Designing a minibinder against a ubiquinol-cytochrome c chaperone domain

This site asks a binder to cover aromatic and aliphatic side chains while accommodating the polar and charged groups around them. The target is a ubiquinol-cytochrome c chaperone domain-containing protein from Alphaproteobacteria, and the binder is a helical protein of 70 residues. Every structure and binding verdict here comes from computation rather than experiment.

Target sequence: MLLSNLKKFFYKKKYNIKETKNILNNIIEIAYSDFFIKKYKIPNTFQARYEIILIFIFLLYIRFKKDKLSKERMQAIYDYLFEYLDYSLREVGVGDLSVGKKVKALARIFSFRMKVYEKSISVEFINIKKPIKKFVYSSKIANNNLNNFYNYIKLQHKRITSSSYKVIVNKNFFKKIN

Starting binder: SVEDLIRRKLGESQLEFIKSVLRNPSSSSEDRKKVFALLLYLVEVLAESSSGESSEDDAFREIDRFLARF

Modelled complex:
């Protein structure tokens, strides 16, 4: 019974896992690239790298909103990210029985930030510069350098908008440079 | 300290794993993903144990202070 349920769970996830893994691996690899961090004057901090990951997931979110299957695709990304977090912590043998509670708290915080980014672009996309400056740069970046990173983000948004789902889920879709 | 917190919450072997990945620029993307997950968990543990405003910002700062050693 338990093993059968696990196999059924993994079979369902298997059809979506490869695509989701490709996207998330690409995003994480860029966020942890020293070249990328230095090029855009991003602070070399865990907090800034976490925010970069959020921004890429946000770009995927606004693209997939327009698809018929957008809920399923975004749910798969969300499920993989937080199920991977939960699994990693339990696999390690964390002595804190509240792992699931902490993962749910992180998911709520993640969702709140996504709404901040979505609200910022309600009038026009360039307004994303405000939360980028606040959360990536801790409000400590010259406008020239902020504009360089914004132009990169704007181009990724344009690439996503002009690409099919199949292209977006390919390995290395997001690039470190324009 | 964050090192003591990692030892208490994750154990000594996980502390050494985290350190080894942070010090090795050739570590695999899977290992880097695992460390990311562990650090994010620690941010939440620190934020929950703190009272007051900006507890998440303070938690990130403590994690980043620890990471600066590597």

Each design makes swaps in the parent sequence, the best binder so far, and is compared with it. Swaps carry forward only when a design improves on its parent.

1. Is there any binding benefit from Leu10Phe and Glu56Gln? Prediction: No benefit, no harm. In helix 1, Phe10 keeps leucine's contact with target Val94 and adds target Leu89, while Gln56 in helix 4 only grazes target Ile109, where glutamate packed. These changes may offset each other, and the parent sequence stands.

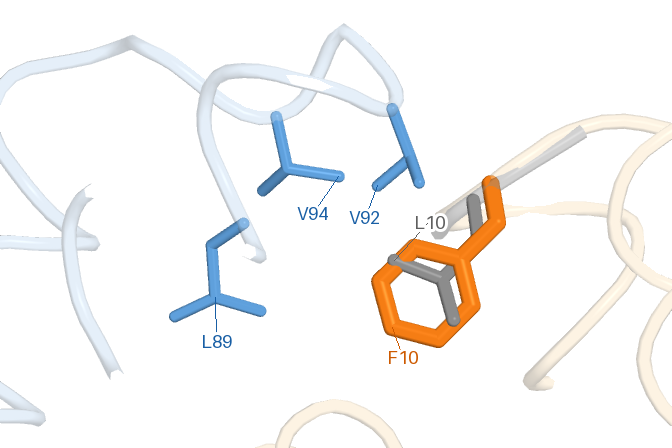
Leu10Phe beside target Leu89, Val92 and Val94, with the old side chain gray, the new one orange and target residues blue. Only one of the repeated predictions is pictured each time, with dashes for its possible hydrogen bonds; a bond that most other predictions lack is treated as absent in the text.

2. How do Leu40Phe and Tyr41Phe affect the bound state? Prediction: It is greatly destabilised. In the parent's helix 3, Leu40 meets target Phe46, Tyr50 and Leu106, and Tyr41 meets target Leu89, Val94 and Lys102. The variant cannot be placed reliably; added bulk or the missing hydroxyl could be responsible.

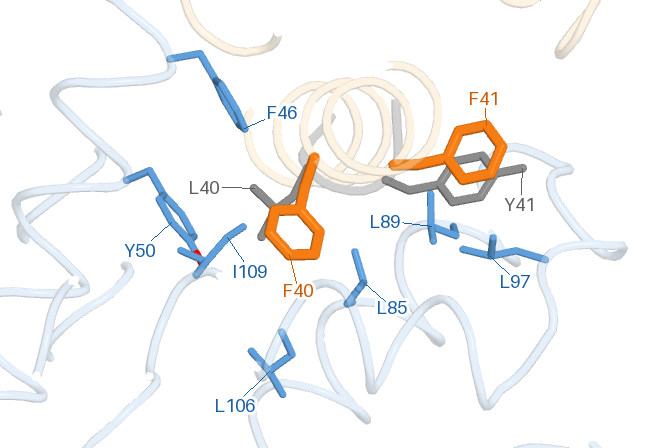
Leu40Phe and Tyr41Phe among target Phe46, Tyr50, Leu89 and Leu106.

3. Does the binder bind better with Glu30Trp and Glu48Asp? Prediction: No, worse. These helix 3 glutamates form salt bridges, Glu30 with target Lys21 and Glu48 with target Lys101 and Lys102. Removing one charge and shortening the other's reach may weaken the pairings, though the new pose is uncertain.

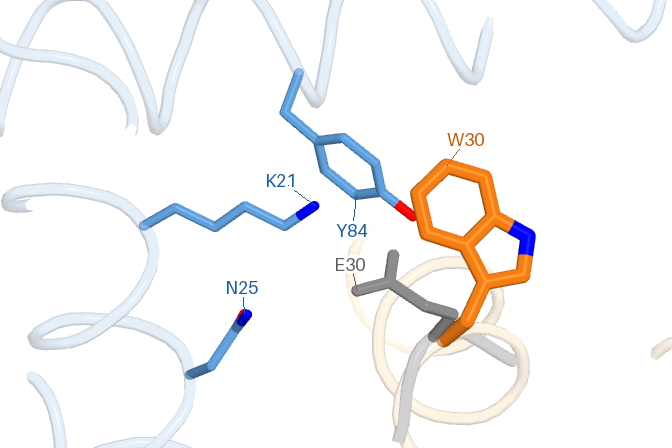
Glu30Trp near target Lys21, Asn25 and Tyr84.

4. Is anything gained from Lys34Leu and Asp64Tyr? Prediction: Nothing, they are a large liability. Lys34 in helix 3 merely brushes target Tyr84, but Asp64 in helix 4 lies against target Thr45 and Phe46, hydrogen-bonding to the latter's backbone. No dependable pose emerges, perhaps because tyrosine cannot reproduce that bond.

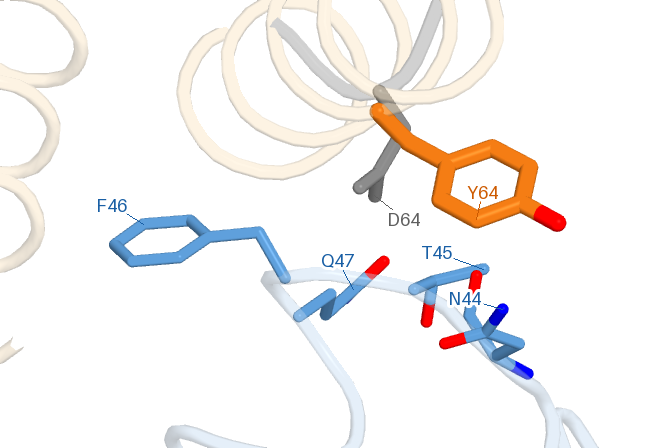
Asp64Tyr, overlaid on the parent's pose, near target Thr45, Phe46 and Gln47.

5. What do Leu40Gln and Glu56Gln do to the bound state? Prediction: They strongly destabilise it. The binder's placement becomes unclear. Since Glu56Gln is tolerated in design 1, suspicion falls on putting a polar amide into Leu40's hydrophobic seat among target Phe46, Tyr50 and Leu106.

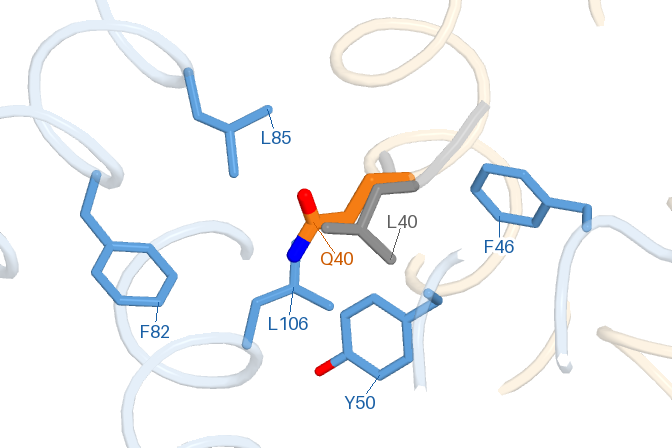
Leu40Gln, overlaid on the parent's pose, among target Phe46, Tyr50 and Leu106.

6. Is binding better with Glu30Tyr and Ala37Thr? Prediction: No, far worse. Tyrosine cannot keep Glu30's salt bridge to target Lys21, and branched threonine may crowd the spot where Ala37 of helix 3 meets target Leu85. Without a trustworthy pose, both explanations are tentative.

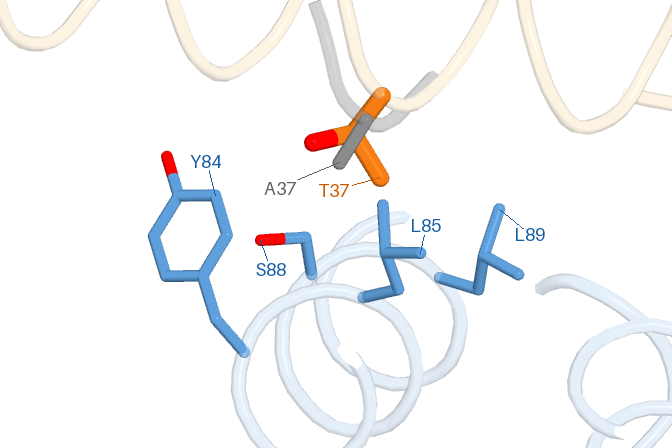
Ala37Thr beside target Tyr84, Leu85, Ser88 and Leu89.

7. Does binding benefit from Lys9Arg and Phe36Met? Prediction: No, they are a major liability. Lys9 in helix 1 skims target Val94, whereas Phe36 in helix 3 nestles among target Tyr32, Phe46, Tyr50 and Ile53. The new contacts are unresolved, but flexible methionine plausibly fills this aromatic pocket poorly.

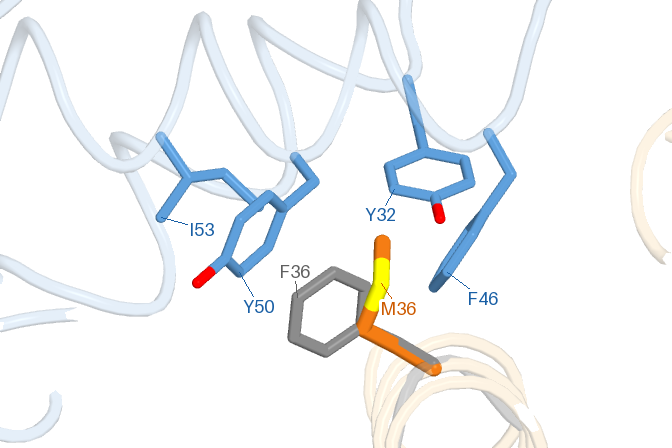
Phe36Met, overlaid on the parent's pose, among target Tyr32, Phe46, Tyr50 and Ile53.

8. How would you characterise the impact of Glu44Gln and Glu56Arg? Prediction: The bound state is greatly stabilised. Gln44 in helix 3 keeps target Lys102 and Leu106 but loses Ala105, Arg56 retains target Ile109, and binder Glu48 gains packing against target Lys102. Removing carboxylates from hydrophobic surroundings may lower the cost of shedding water. Neither swap is isolated, and both enter the parent sequence.

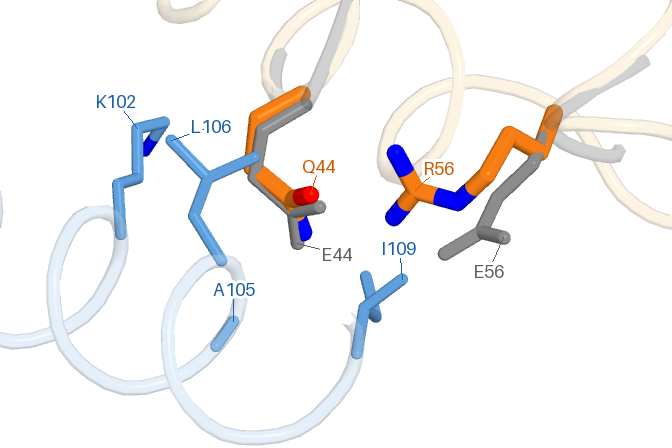
Glu44Gln and Glu56Arg beside target Lys102, Ala105, Leu106 and Ile109.

9. Does the binder hold the target better with Ala37Gly and Gln44Phe? Prediction: No, much worse. Gly37 loses light contacts with target Ser88 and Leu89, and Phe44 trades target Lys102 for Ala105 and Ile109. Binder Glu53 gains a salt bridge to target Arg113, but binder Phe36 stops packing against target Tyr50, as do binder Val45 and Glu48 against target Lys102. Flexible glycine and a bulky ring may together unseat helix 3.

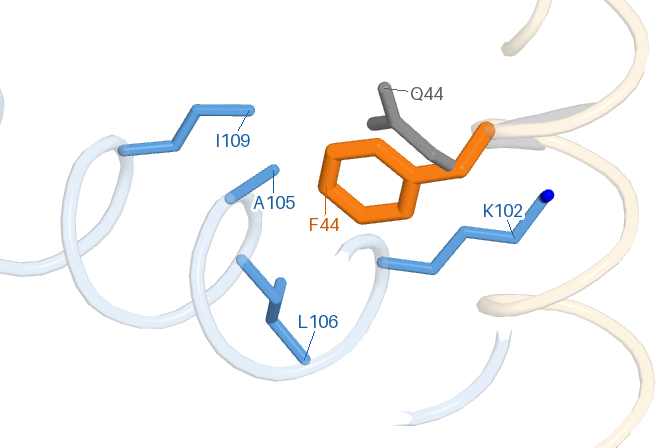
Gln44Phe beside target Lys102, Ala105, Leu106 and Ile109.

10. Is there any benefit from Phe36Ile and Leu39Thr? Prediction: None, they are a severe liability. Both original helix 3 residues press against target Phe46, with Phe36 also reaching target Tyr32, Tyr50 and Ile53. Smaller, beta-branched replacements may underfill this region or weaken the helix, although no reliable pose shows how.

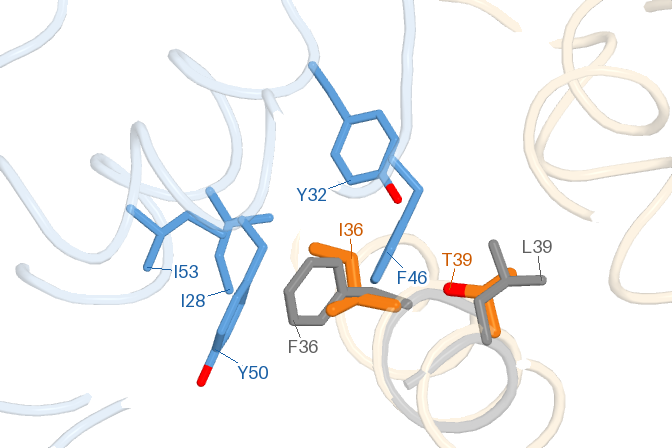
Phe36Ile and Leu39Thr near target Tyr32, Phe46, Tyr50 and Ile53.

11. How does the bound state respond to Lys9Glu and Leu38Met? Prediction: It is stabilised. Glu9 still skims target Val94 but no longer Asp96, and Met38 in helix 3 keeps leucine's contact with target Val92. Binder Leu40 regains target Leu106, while binder Ile63 loses its packing against target Phe46. These small shifts do not clearly explain the gain. Both swaps carry forward.

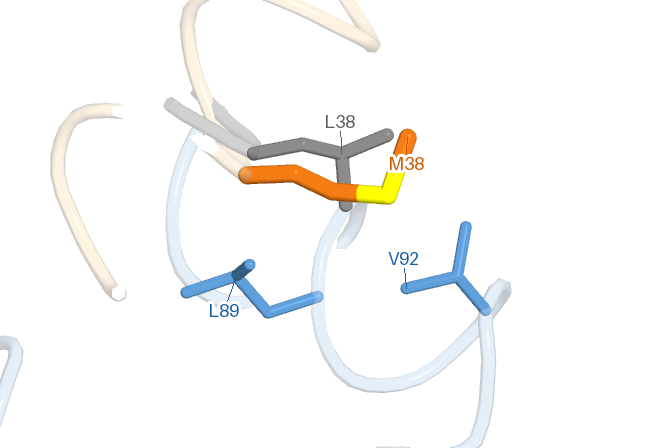
Leu38Met beside target Leu89 and Val92.

12. Does binding improve with Leu40Phe and Leu67Met? Prediction: No, it is far worse. Phe40 adds target Leu85 to leucine's contacts, and Met67 in helix 4 stays against target Phe46. Despite some gains elsewhere, binder Tyr41 loses its hydrogen bond to target Ser98, and binder Asp64 its packing against target Phe46. As in design 2, the ring may be too large.

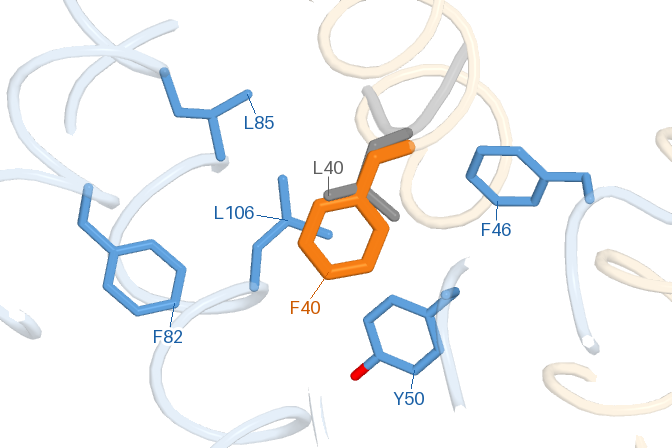
Leu40Phe among target Phe46, Tyr50, Leu85 and Leu106.

13. Do Leu22Ala and Glu62Gln bring any binding benefit? Prediction: Yes, a benefit. Neither position, in helices 2 and 4 respectively, steadily touches the target before or after. Binder Arg32 gains target Tyr32 and binder Val43 loses target Phe46, so the effect seems indirect and its cause is unclear. Both swaps join the parent sequence.

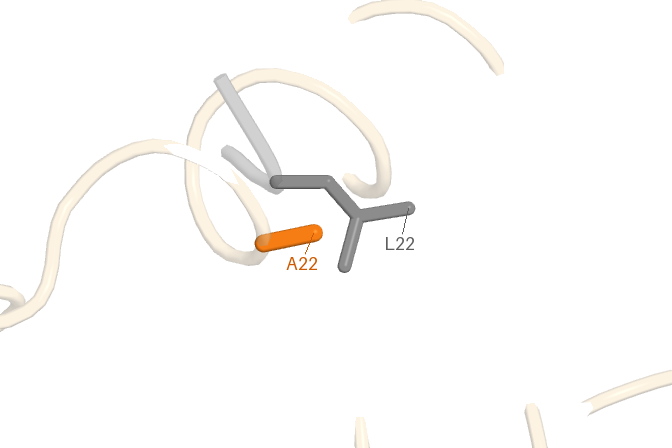
Leu22Ala, with no target residue close enough to draw.

14. What is the impact of Leu39Tyr and Asp64Glu on the bound state? Prediction: It is sharply destabilised. In the parent, Leu39 rests on target Phe46, and Asp64 hydrogen-bonds to the backbone of target Phe46 and Gln47. The variant's pose is uncertain; tyrosine may crowd the site, or the longer acid may misalign those bonds.

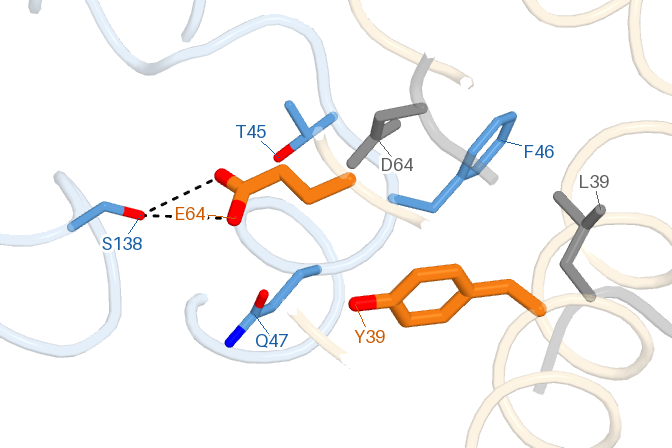
Asp64Glu and Leu39Tyr near target Thr45, Phe46 and Gln47.

15. Is the target bound better with Phe60Leu and Ile63Val? Prediction: No, far worse. In helix 4, Leu60 keeps target Phe46 and Gln47 but loses Tyr50, while Val63, like isoleucine, hardly reaches target Phe46. Lost aromatic packing is the likelier cause.

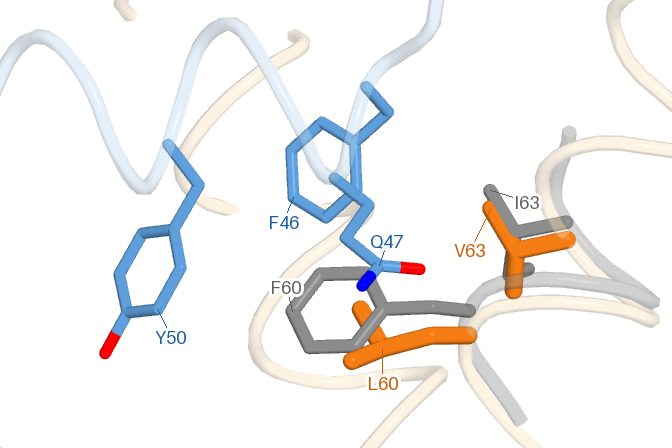
Phe60Leu and Ile63Val beside target Phe46, Gln47 and Tyr50.

16. Is there a binding gain from Lys33Met and Asp64Gln? Prediction: None, they are a heavy liability. Met33 in helix 3 keeps target Ile28 and Tyr84 but loses the hydrogen bond to Asn25. Gln64 still bonds to target Phe46's backbone, yet loses packing there and the bond to target Gln47. Binder Leu40 also leaves target Leu85. The missing hydrogen bonds probably contribute.

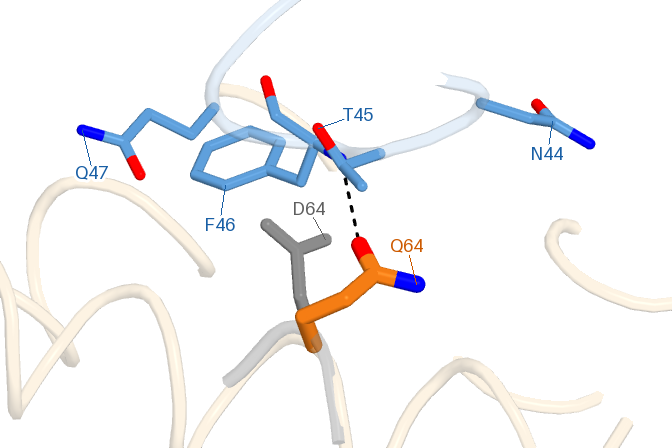
Asp64Gln near target Thr45, Phe46 and Gln47.

17. How do Gln14Met and Arg56Phe alter the bound state? Prediction: It is destabilised. Met14 in helix 2 retains target Val92, and Phe56 retains target Ile109. Binder Val43 even gains target Phe46, and binder Asp57 a salt bridge to target Arg113, so the contacts leave this decline unexplained.

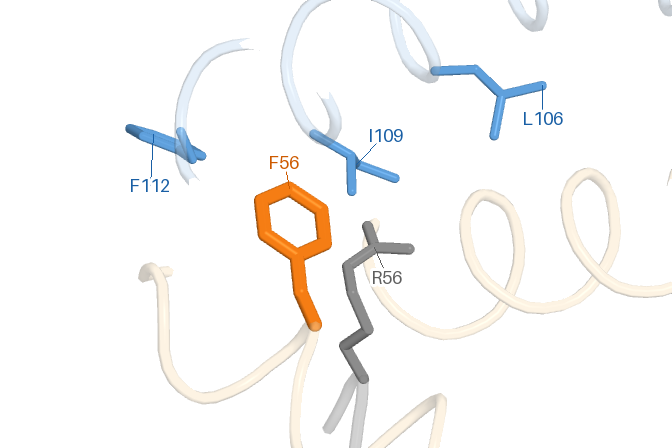
Arg56Phe beside target Leu106, Ile109 and Phe112.

18. Does the binder bind better with Arg32Gly and Lys33Gln? Prediction: No, worse. Gly32 gives up arginine's contact with target Tyr32. Gln33 keeps target Tyr84 and the hydrogen bond to target Asn25, but loses Ile28. Reduced packing and a more flexible helix 3 may both matter.

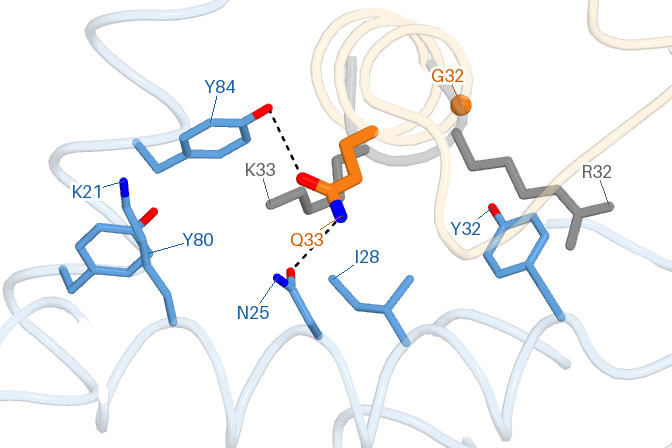
Lys33Gln and Arg32Gly near target Asn25, Ile28, Tyr32 and Tyr84.

The best overall is design 13, which carries Lys9Glu, Leu22Ala, Leu38Met, Glu44Gln, Glu56Arg and Glu62Gln. It is predicted to bind far better than the start, with a confidently modelled interface.

Final binder: SVEDLIRRELGESQLEFIKSVARNPSSSSEDRKKVFAMLLYLVQVLAESSSGESSRDDAFRQIDRFLARF

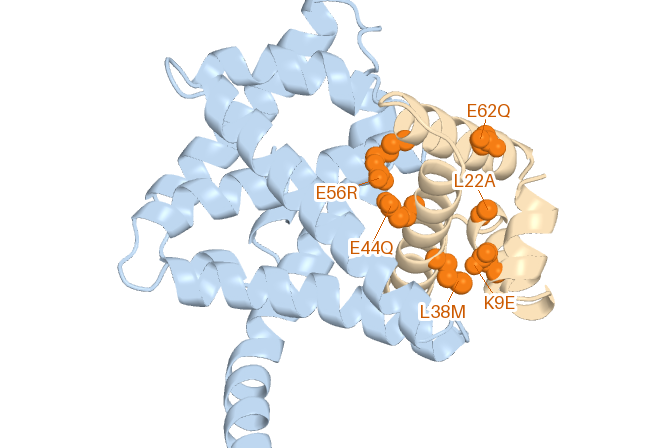
The final complex, with the target pale blue, the binder pale orange and side chains that differ from the start as orange spheres.

Because swaps come in pairs, preferences at single positions are inferences. The predictions favor a closely fitted hydrophobic core around target Phe46 and Tyr50, built from aromatic Phe36 and Phe60 and medium-sized Leu39 and Leu40 on the binder, with small Ala37 nearby. They also favor polar anchors: binder Asp64 for the backbone of target Phe46 and Gln47, Lys33 for target Asn25, Tyr41 for target Ser98 and Glu48 for target Lys102. Near target Leu106 and Ile109, the binder's Gln44 and Arg56 are together preferred to glutamates. The changes to avoid are shrinking the core rings, adding bulk or polarity at binder position 40, lengthening Asp64 and putting glycine into helix 3.